# Nanobody variants against a bacterial DUF433 domain-containing protein

The target was a bacterial DUF433 domain-containing protein.

Target sequence: MGMSFEKGPLMLELDRITQQPEVMGGKACIRGMRVTVSTVVGQIGAGYTVDEVLADYPYLEREDIMQALRYAAWRAEEREVQLAGGT

Starting nanobody, numbered sequentially along the chain: QWQLVESGGGLVQAGGSLRLSCTASGFTFDDVDMGWYRQTAGNEREWVAFITTGGLPIYADSVKGRFTISRDNAKNTVYLQMNSLKPEDTAVYYCAADVGIGDVRTTYWGQGTPVTVSS

This is the structural model for those sequences.
């Protein structure tokens, strides 16, 4: 198996990002809530400010939004993935 | 069709306690995060408490230590136990259900139950 999926140091610092099979089908979510990282990042990408997102999702905290953005940046980064003749 | 029915509101003296209930009609209460909001005349709704499907409670700073949110999935019911009530807790209290379908969030609201805290 040459393919290696590793969390980098940045993922170890993302303690507000959860991924549970029973929550939103295993999508990355905020602190076990049914609020996906995709939703949070999508709101920012649509032009809403952090404060506007917090007003719409008042149970979120600023750090939740920052970690969602950092998670998305990590996932969007083109990374070398070791492949060992996977299927 | 989702329907939320709040109960338990009323008049209570400062320092007193009140328990609000919200019963949901729908197919998958276990898949819905639940919350409580409140509203005074002339103001926007203020978030009070939130509880995940897994039972993790989250509170606004103004009610932390005084209010407790809980849920009973077998009864499709969420509760708000309000202790050490203050006159500033006077508001109409709304139950909310956050239903996610894909990445789209839809919030369903109850009709509200009024709470008055007399000094």
């Amino acid at each position: 198996m040459g393919m290696s999926f590793e969390k980098g140091p940045l993922m170890l610092e993302l303690d507000r990002i959860t991924q549970q099979p029973e929550v939103m089908g295993g999508k990355a979510c905020i602190r076990g809530m049914r609020v996906t990282v995709s939703t949070v990042v999508g709101q920012i990408g649509a032009g809403y400010t952090v404060d506007e997102v917090l007003a719409d999702y008042p149970y979120l905290e600023r750090e939740d939004i920052m970690q969602a953005l950092r998670y998305a940046a990590w996932r969007a980064e083109e990374r070398e993935v070791q492949l060992a003749g996977g299927t | 069709q989702w329907q939320l029915v709040e109960s338990g509101g009323g008049l209570v003296q400062a320092g007193g306690s009140l328990r609000l209930s919200c019963t949901a009609s729908g197919f998958t209460f276990d898949d819905v995060d639940m919350g409580w909001y409140r509203q005074t005349a002339g103001n926007e709704r203020e978030w009070v408490a939130f509880i995940t499907t897994g039972g993790l409670p989250i509170y606004a700073d103004s009610v932390k230590g005084r209010f407790t949110i809980s849920r009973d999935n077998a009864k499709n019911t969420v509760y708000l136990q309000m202790n050490s009530l203050k006159p500033e807790d006077t508001a109409v209290y709304y139950c909310a259900a956050d239903v996610g379908i894909g990445d789209v969030r839809t919030t369903y609201w109850g009709q509200g139950t009024p709470v008055t805290v007399s000094s």

All structures and outcomes described here were computed, and none was measured in an experiment.

## 1. Aspartate 98 to threonine

Mutating the binder's aspartate 98 to threonine made predicted binding far weaker than in the starting design. Asp98, in CDR3, had formed a hydrogen bond with target Tyr59. The variant could not be placed reliably on the target, but a short, branched threonine may have reached that tyrosine poorly.

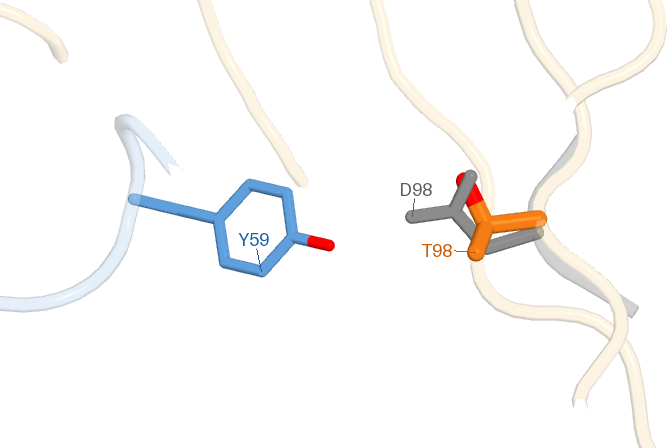
Aspartate 98 to threonine is overlaid on the earlier pose, with the old side chain gray, the new one orange and target Tyr59 blue. These views use one predicted model apiece and draw its polar contacts as dashes; a bond that most other predictions lack is treated as absent in the text.

## 2. Aspartate 98 to tryptophan

Changing the binder's aspartate 98 to tryptophan also came out far behind in the prediction. The carboxylate that had bonded to target Tyr59 was gone, and no dependable model of the complex emerged. The rigid indole was perhaps too large for the space.

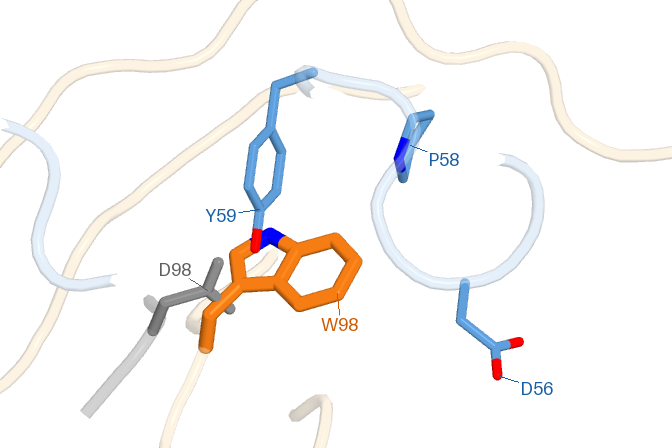
Aspartate 98 to tryptophan is shown with target Asp56, Pro58 and Tyr59.

## 3. Arginine 105 to proline

Predicted binding weakened on mutation of the binder's arginine 105 to proline. This CDR3 arginine had made a salt bridge with target Asp56, hydrogen-bonded to its backbone and rested against target Tyr57. Proline offers neither charge nor a hydrogen-bond donor, a plausible cause, although the variant's placement was uncertain.

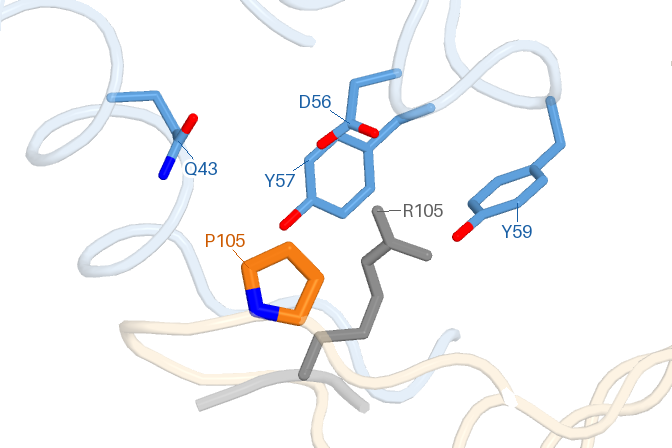
Arginine 105 to proline is overlaid on the earlier pose beside target Asp56, Tyr57 and Tyr59.

## 4. Aspartate 31 to glutamate, aspartate 98 to valine

Two binder mutations, aspartate 31 to glutamate and aspartate 98 to valine, together fell behind the starting design in the prediction. Asp31, in CDR1, had bonded through its backbone to target Arg34, while Asp98 had bonded to target Tyr59. Valine's side chain cannot make such a bond, but with two changes and no trustworthy structure, the loss could not be assigned to either.

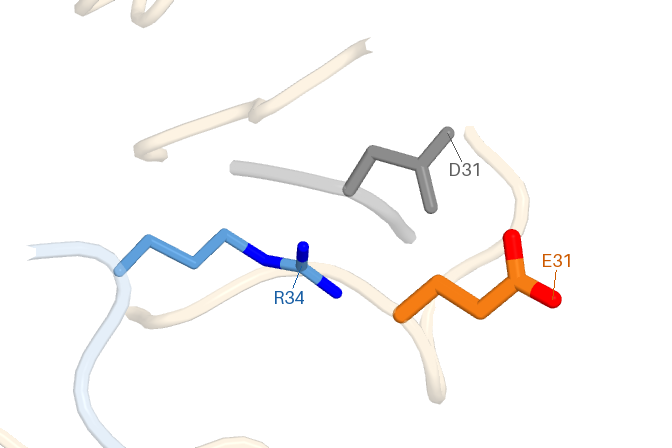
Aspartate 31 to glutamate appears beside target Arg34.

## 5. Arginine 105 to tyrosine

Mutation of the binder's arginine 105 to tyrosine gave much weaker predicted binding. A ring might in principle lie against target Tyr57, as arginine had, but it cannot replace the salt bridge to target Asp56. The new contacts were unresolved, so the lost charge was only a likely contributor.

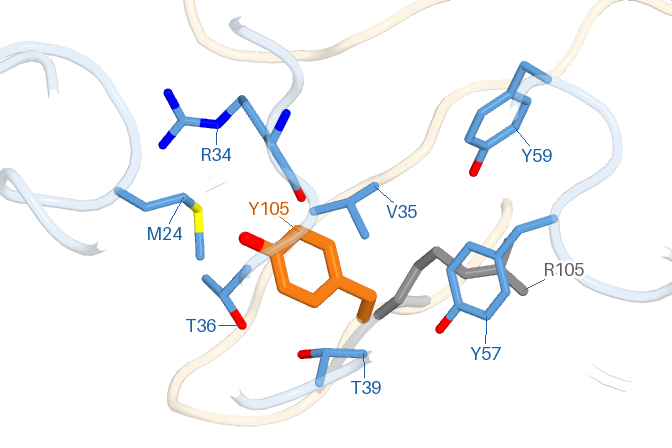
Arginine 105 to tyrosine is overlaid on the earlier pose near target Val35, Tyr57 and Tyr59.

## 6. Arginine 105 to asparagine

The binder came out far behind in the prediction after a change of arginine 105 to asparagine. No binding geometry could be settled. Asparagine can donate hydrogen bonds, but being short and neutral, it probably could not reproduce arginine's hold on target Asp56 and Tyr57.

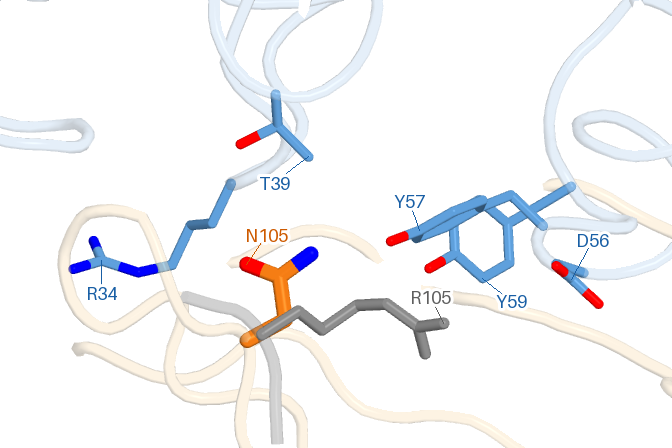
Arginine 105 to asparagine is drawn with target Asp56, Tyr57 and Tyr59.

## 7. Isoleucine 58 to proline

In the binder's CDR2, isoleucine 58 to proline sharply weakened predicted binding. Ile58 had only grazed target Arg31, Met33 and Tyr59, so lost contacts hardly explained the size of the drop. Proline may have distorted the local backbone, though the modelled complex was too uncertain to show this.

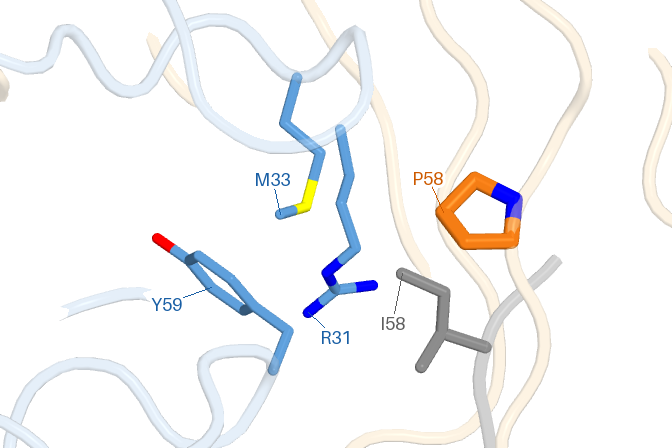
Isoleucine 58 to proline is shown near target Arg31, Met33 and Tyr59.

## 8. Valine 32 to lysine

Changing valine 32 to lysine in CDR1 put the binder far behind in the prediction. Val32 had made only glancing contact with target Arg34, and the variant found no convincing position on the target. A positive charge may have been unwelcome near that arginine, or may have disturbed the loop's own packing.

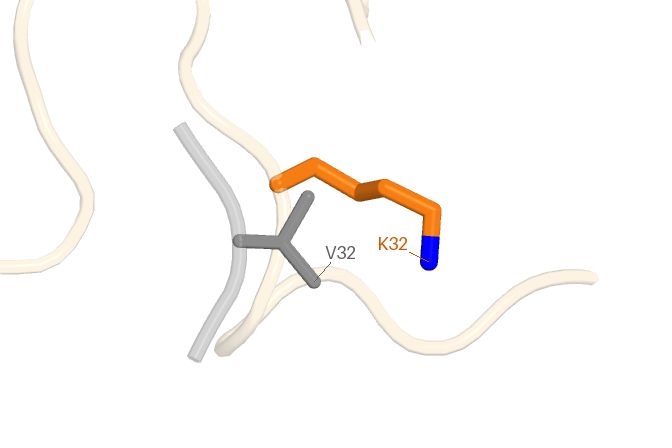
Valine 32 to lysine is shown with no target residue close enough to draw.

## 9. Aspartate 33 to glutamate

Predicted binding was far weaker with the binder mutation aspartate 33 to glutamate, and the starting design remained the current lead. Asp33, in CDR1, had lain against target Arg34 and hydrogen-bonded to its backbone. Glutamate keeps the charge but adds a methylene group, suggesting that length mattered here, although no reliable structure was available to confirm it.

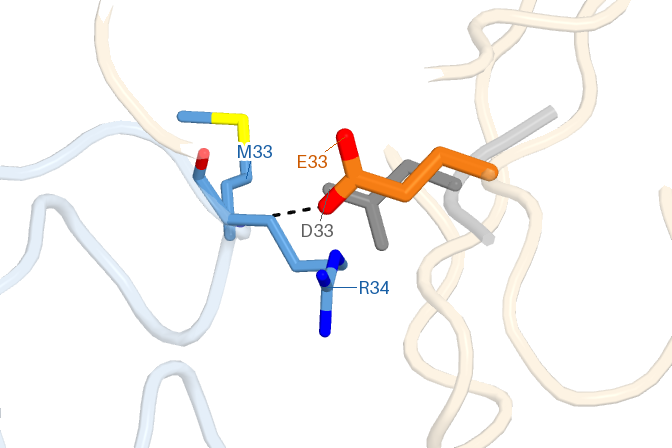
Aspartate 33 to glutamate appears with target Met33 and Arg34.

## 10. Isoleucine 58 to phenylalanine

Mutating the binder's isoleucine 58 to phenylalanine strengthened predicted binding, and the variant became the current lead. Where isoleucine had merely brushed the surface, Phe58 packed against target Arg31 and Met33. A broad aromatic ring suits the long side chains of arginine and methionine, and it probably filled space that isoleucine had left open.

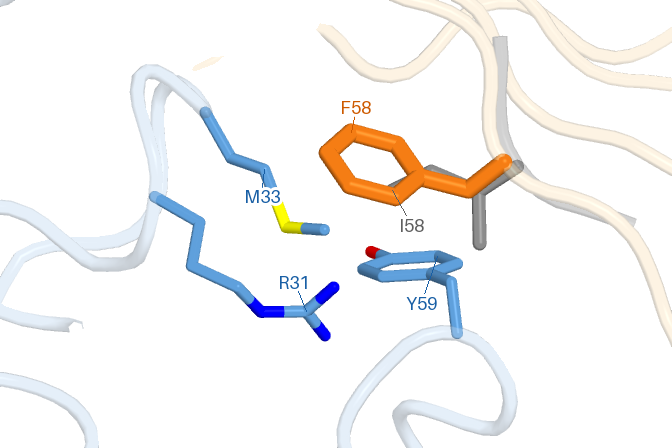
Isoleucine 58 to phenylalanine is shown near target Arg31, Met33 and Tyr59.

## 11. Phenylalanine 50 to tyrosine

Phenylalanine 50 to tyrosine, in the binder's CDR2, came out ahead of the current lead in the prediction and was kept alongside Phe58. Both the old and new rings rested on target Met33 and Tyr59. No new hydrogen bond to the target appeared for the hydroxyl, so the contacts left the gain unexplained.

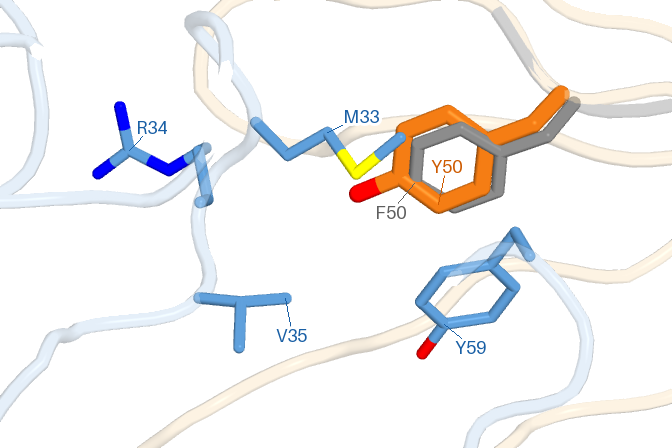
Phenylalanine 50 to tyrosine is drawn with target Met33, Arg34, Val35 and Tyr59.

## 12. Glycine 100 to tyrosine

A change of glycine 100 to tyrosine in the binder's CDR3 gave stronger predicted binding and was carried forward. Glycine had made no lasting contact, whereas Tyr100 lay against target Met24, Arg34 and Val35. Elsewhere, binder Asp103 gained hydrogen bonds to target Thr36 and Thr39, and binder Thr52 met target Gly32. The ring probably helped both by covering a partly nonpolar patch and by settling CDR3 against the target.

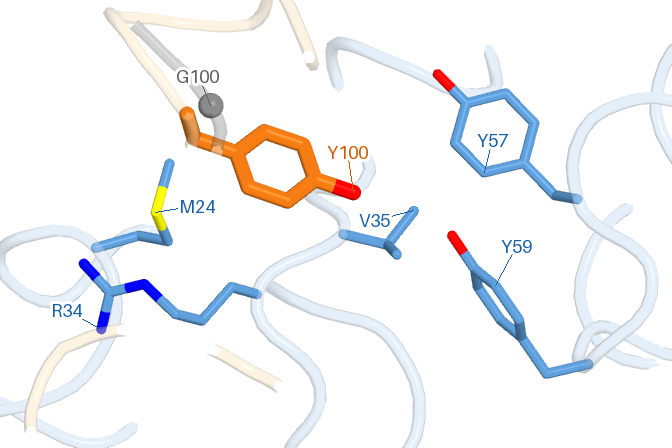
Glycine 100 to tyrosine appears among target Met24, Arg34, Val35, Tyr57 and Tyr59.

## 13. Aspartate 33 to tryptophan, arginine 105 to valine

Combining aspartate 33 to tryptophan with arginine 105 to valine left the binder far behind the current lead in the prediction. Asp33 had bonded to the backbone of target Arg34, and Arg105 had engaged target Asp56, Tyr57 and, by this stage, Tyr59. Both charged anchors were removed at once and the complex could not be modelled with confidence, so their shares of the loss remained unknown.

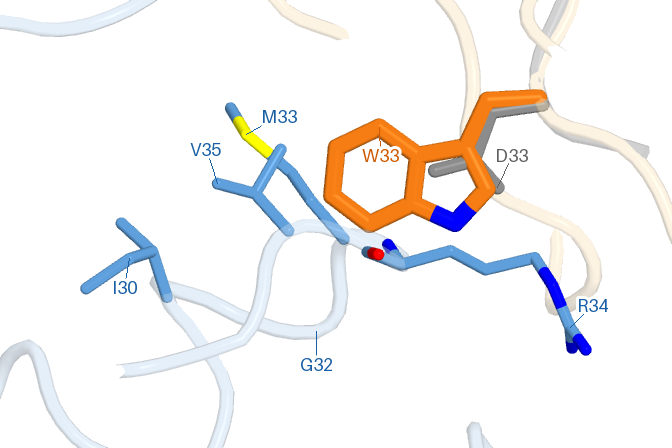
Aspartate 33 to tryptophan is overlaid on the earlier pose near target Met33, Arg34 and Val35.

## 14. Threonine 53 to tryptophan, aspartate 98 to leucine

The binder mutations threonine 53 to tryptophan and aspartate 98 to leucine left predicted binding about level and were not kept. Thr53 had been at the fringe of target Arg34, and Trp53 found no consistent partner. Leu98 traded the hydrogen bond to target Tyr59 for packing, while binder Tyr100 picked up a hydrogen bond to that same residue. Binder Tyr37 and Thr52 lost contact with target Pro58 and Gly32, respectively. Tyr100, absent when position 98 was mutated earlier, may have compensated for the missing aspartate.

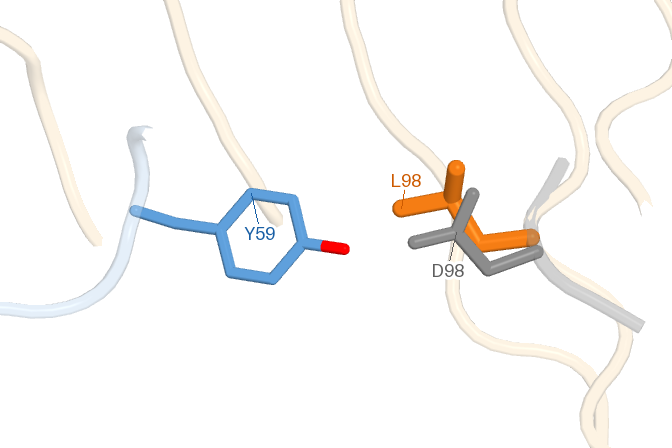
Aspartate 98 to leucine is shown beside target Tyr59.

## 15. Aspartate 103 to serine, arginine 105 to lysine

Aspartate 103 to serine with arginine 105 to lysine, both in the binder's CDR3, roughly tied with the current lead in the prediction, and neither was adopted. Ser103 gave up hydrogen bonds to target Thr36, Ser38 and Thr39, only skimming the last. Lys105 lost the bond to target Tyr59 but preserved the salt bridge and backbone bond to target Asp56 and the packing on target Tyr57. Binder Tyr100 shifted from target Arg34 and Val35 to Tyr57. A long, positive side chain seemed able to do most of arginine's work.

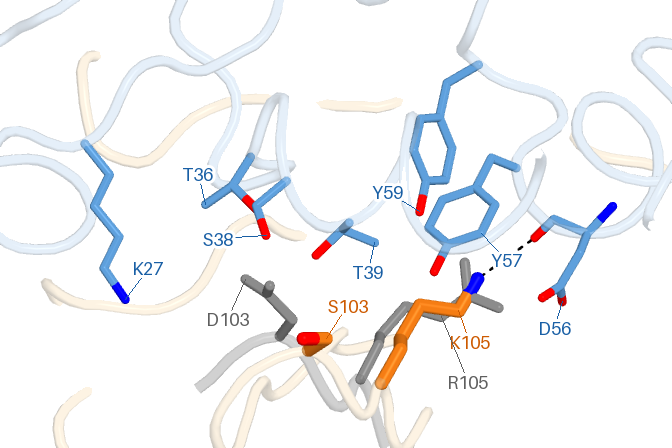
Aspartate 103 to serine and arginine 105 to lysine appear with target Thr36, Ser38, Thr39, Asp56 and Tyr57.

## 16. Valine 32 to leucine, valine 99 to serine

Together, valine 32 to leucine and valine 99 to serine moved the binder ahead in the prediction, and both entered the current lead. Leu32, like valine, scarcely reached target Arg34, and neither residue at position 99 held a steady contact. Binder Asp33, however, exchanged its backbone bond and packing with target Arg34 for a salt bridge. Binder Asp103 gained a salt bridge to target Lys27, while binder Thr52 left target Gly32. The benefit was probably indirect, through loop shape, and could not be credited to either mutation alone.

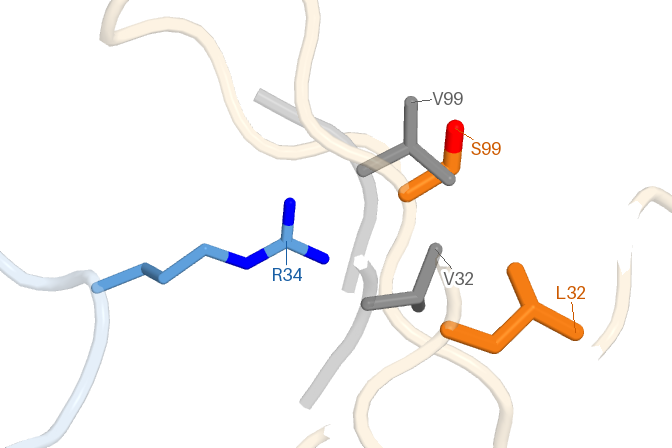
Valine 32 to leucine and valine 99 to serine are drawn with target Arg34.

## 17. Phenylalanine 58 to tyrosine

Predicted binding was essentially unchanged by the binder mutation phenylalanine 58 to tyrosine, so Phe58 stayed. Tyr58 kept the packing against target Arg31 and Met33 and added a hydrogen bond to the Arg31 backbone. That bond may have done little more than repay the cost of removing the hydroxyl from water.

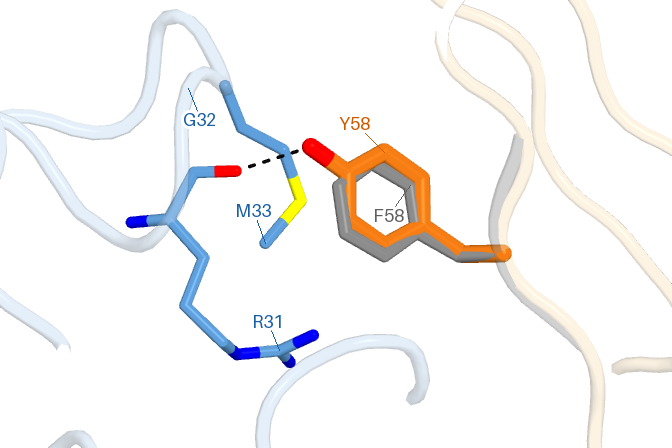
Phenylalanine 58 to tyrosine is shown near target Arg31, Gly32 and Met33.

## 18. Arginine 105 to leucine

Changing the binder's arginine 105 to leucine came out behind the current lead in the prediction. Leu105 packed against target Val35 and Tyr57 but made none of arginine's polar links to target Asp56 and Tyr59. Binder Asp33 reverted from its salt bridge to backbone bonding and packing with target Arg34, and also met target Met33. Binder Tyr37 and Tyr100 lost contact with target Pro58 and Arg34, respectively. Nonpolar packing apparently could not make up for the charged interaction.

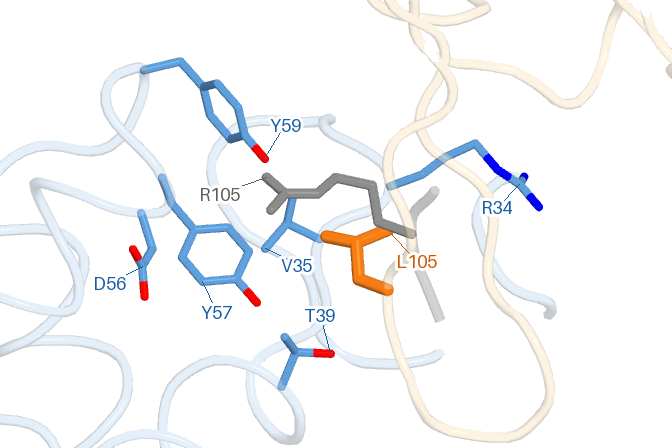
Arginine 105 to leucine appears with target Val35, Asp56, Tyr57 and Tyr59.

## What the predictions favor

The best design overall was the lead from round 16, with predicted binding far stronger than at the start. It carried Leu32, Tyr50, Phe58, Ser99 and Tyr100, and its interface was modelled with confidence.

Final sequence: QWQLVESGGGLVQAGGSLRLSCTASGFTFDDLDMGWYRQTAGNEREWVAYITTGGLPFYADSVKGRFTISRDNAKNTVYLQMNSLKPEDTAVYYCAADSYIGDVRTTYWGQGTPVTVSS

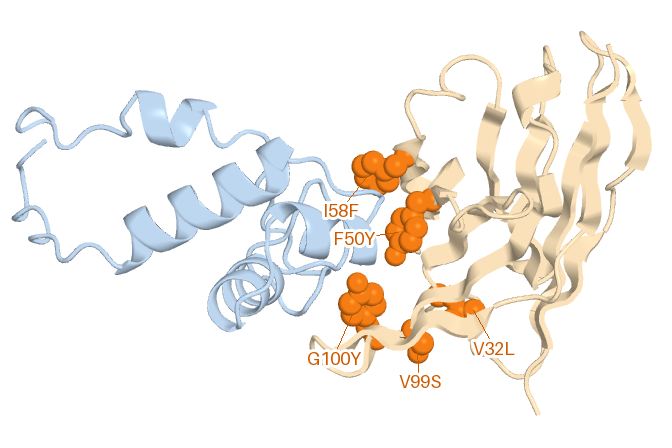
The whole final complex shows the target in pale blue and the binder in pale orange, with side chains that differ from the start as orange spheres.

Against the target loop from Arg31 to Val35, the predictions favor aromatic side chains on the binder: tyrosine at 50 over target Met33 and nearby Tyr59, phenylalanine or tyrosine at 58 against target Arg31 and Met33, and tyrosine at 100 against target Arg34. The binder's framework residues Tyr37 and Trp47, never varied, extend this aromatic surface over target Pro58 and Tyr59.

Around those rings, they favor complementary charges. Binder Asp31 and Asp33 pair with target Arg34, and position 105 does best with a long, positive side chain for target Asp56. Binder Asp98 bonds to target Tyr59 and binder Asp103 to target Lys27 and Thr36, although each was replaced without predicted loss in one double mutant containing Tyr100.

The changes to avoid in the binder are neutral residues at 105, a longer acid at 33, lysine at 32, proline at 58 and, at least in the starting design, threonine or tryptophan at 98.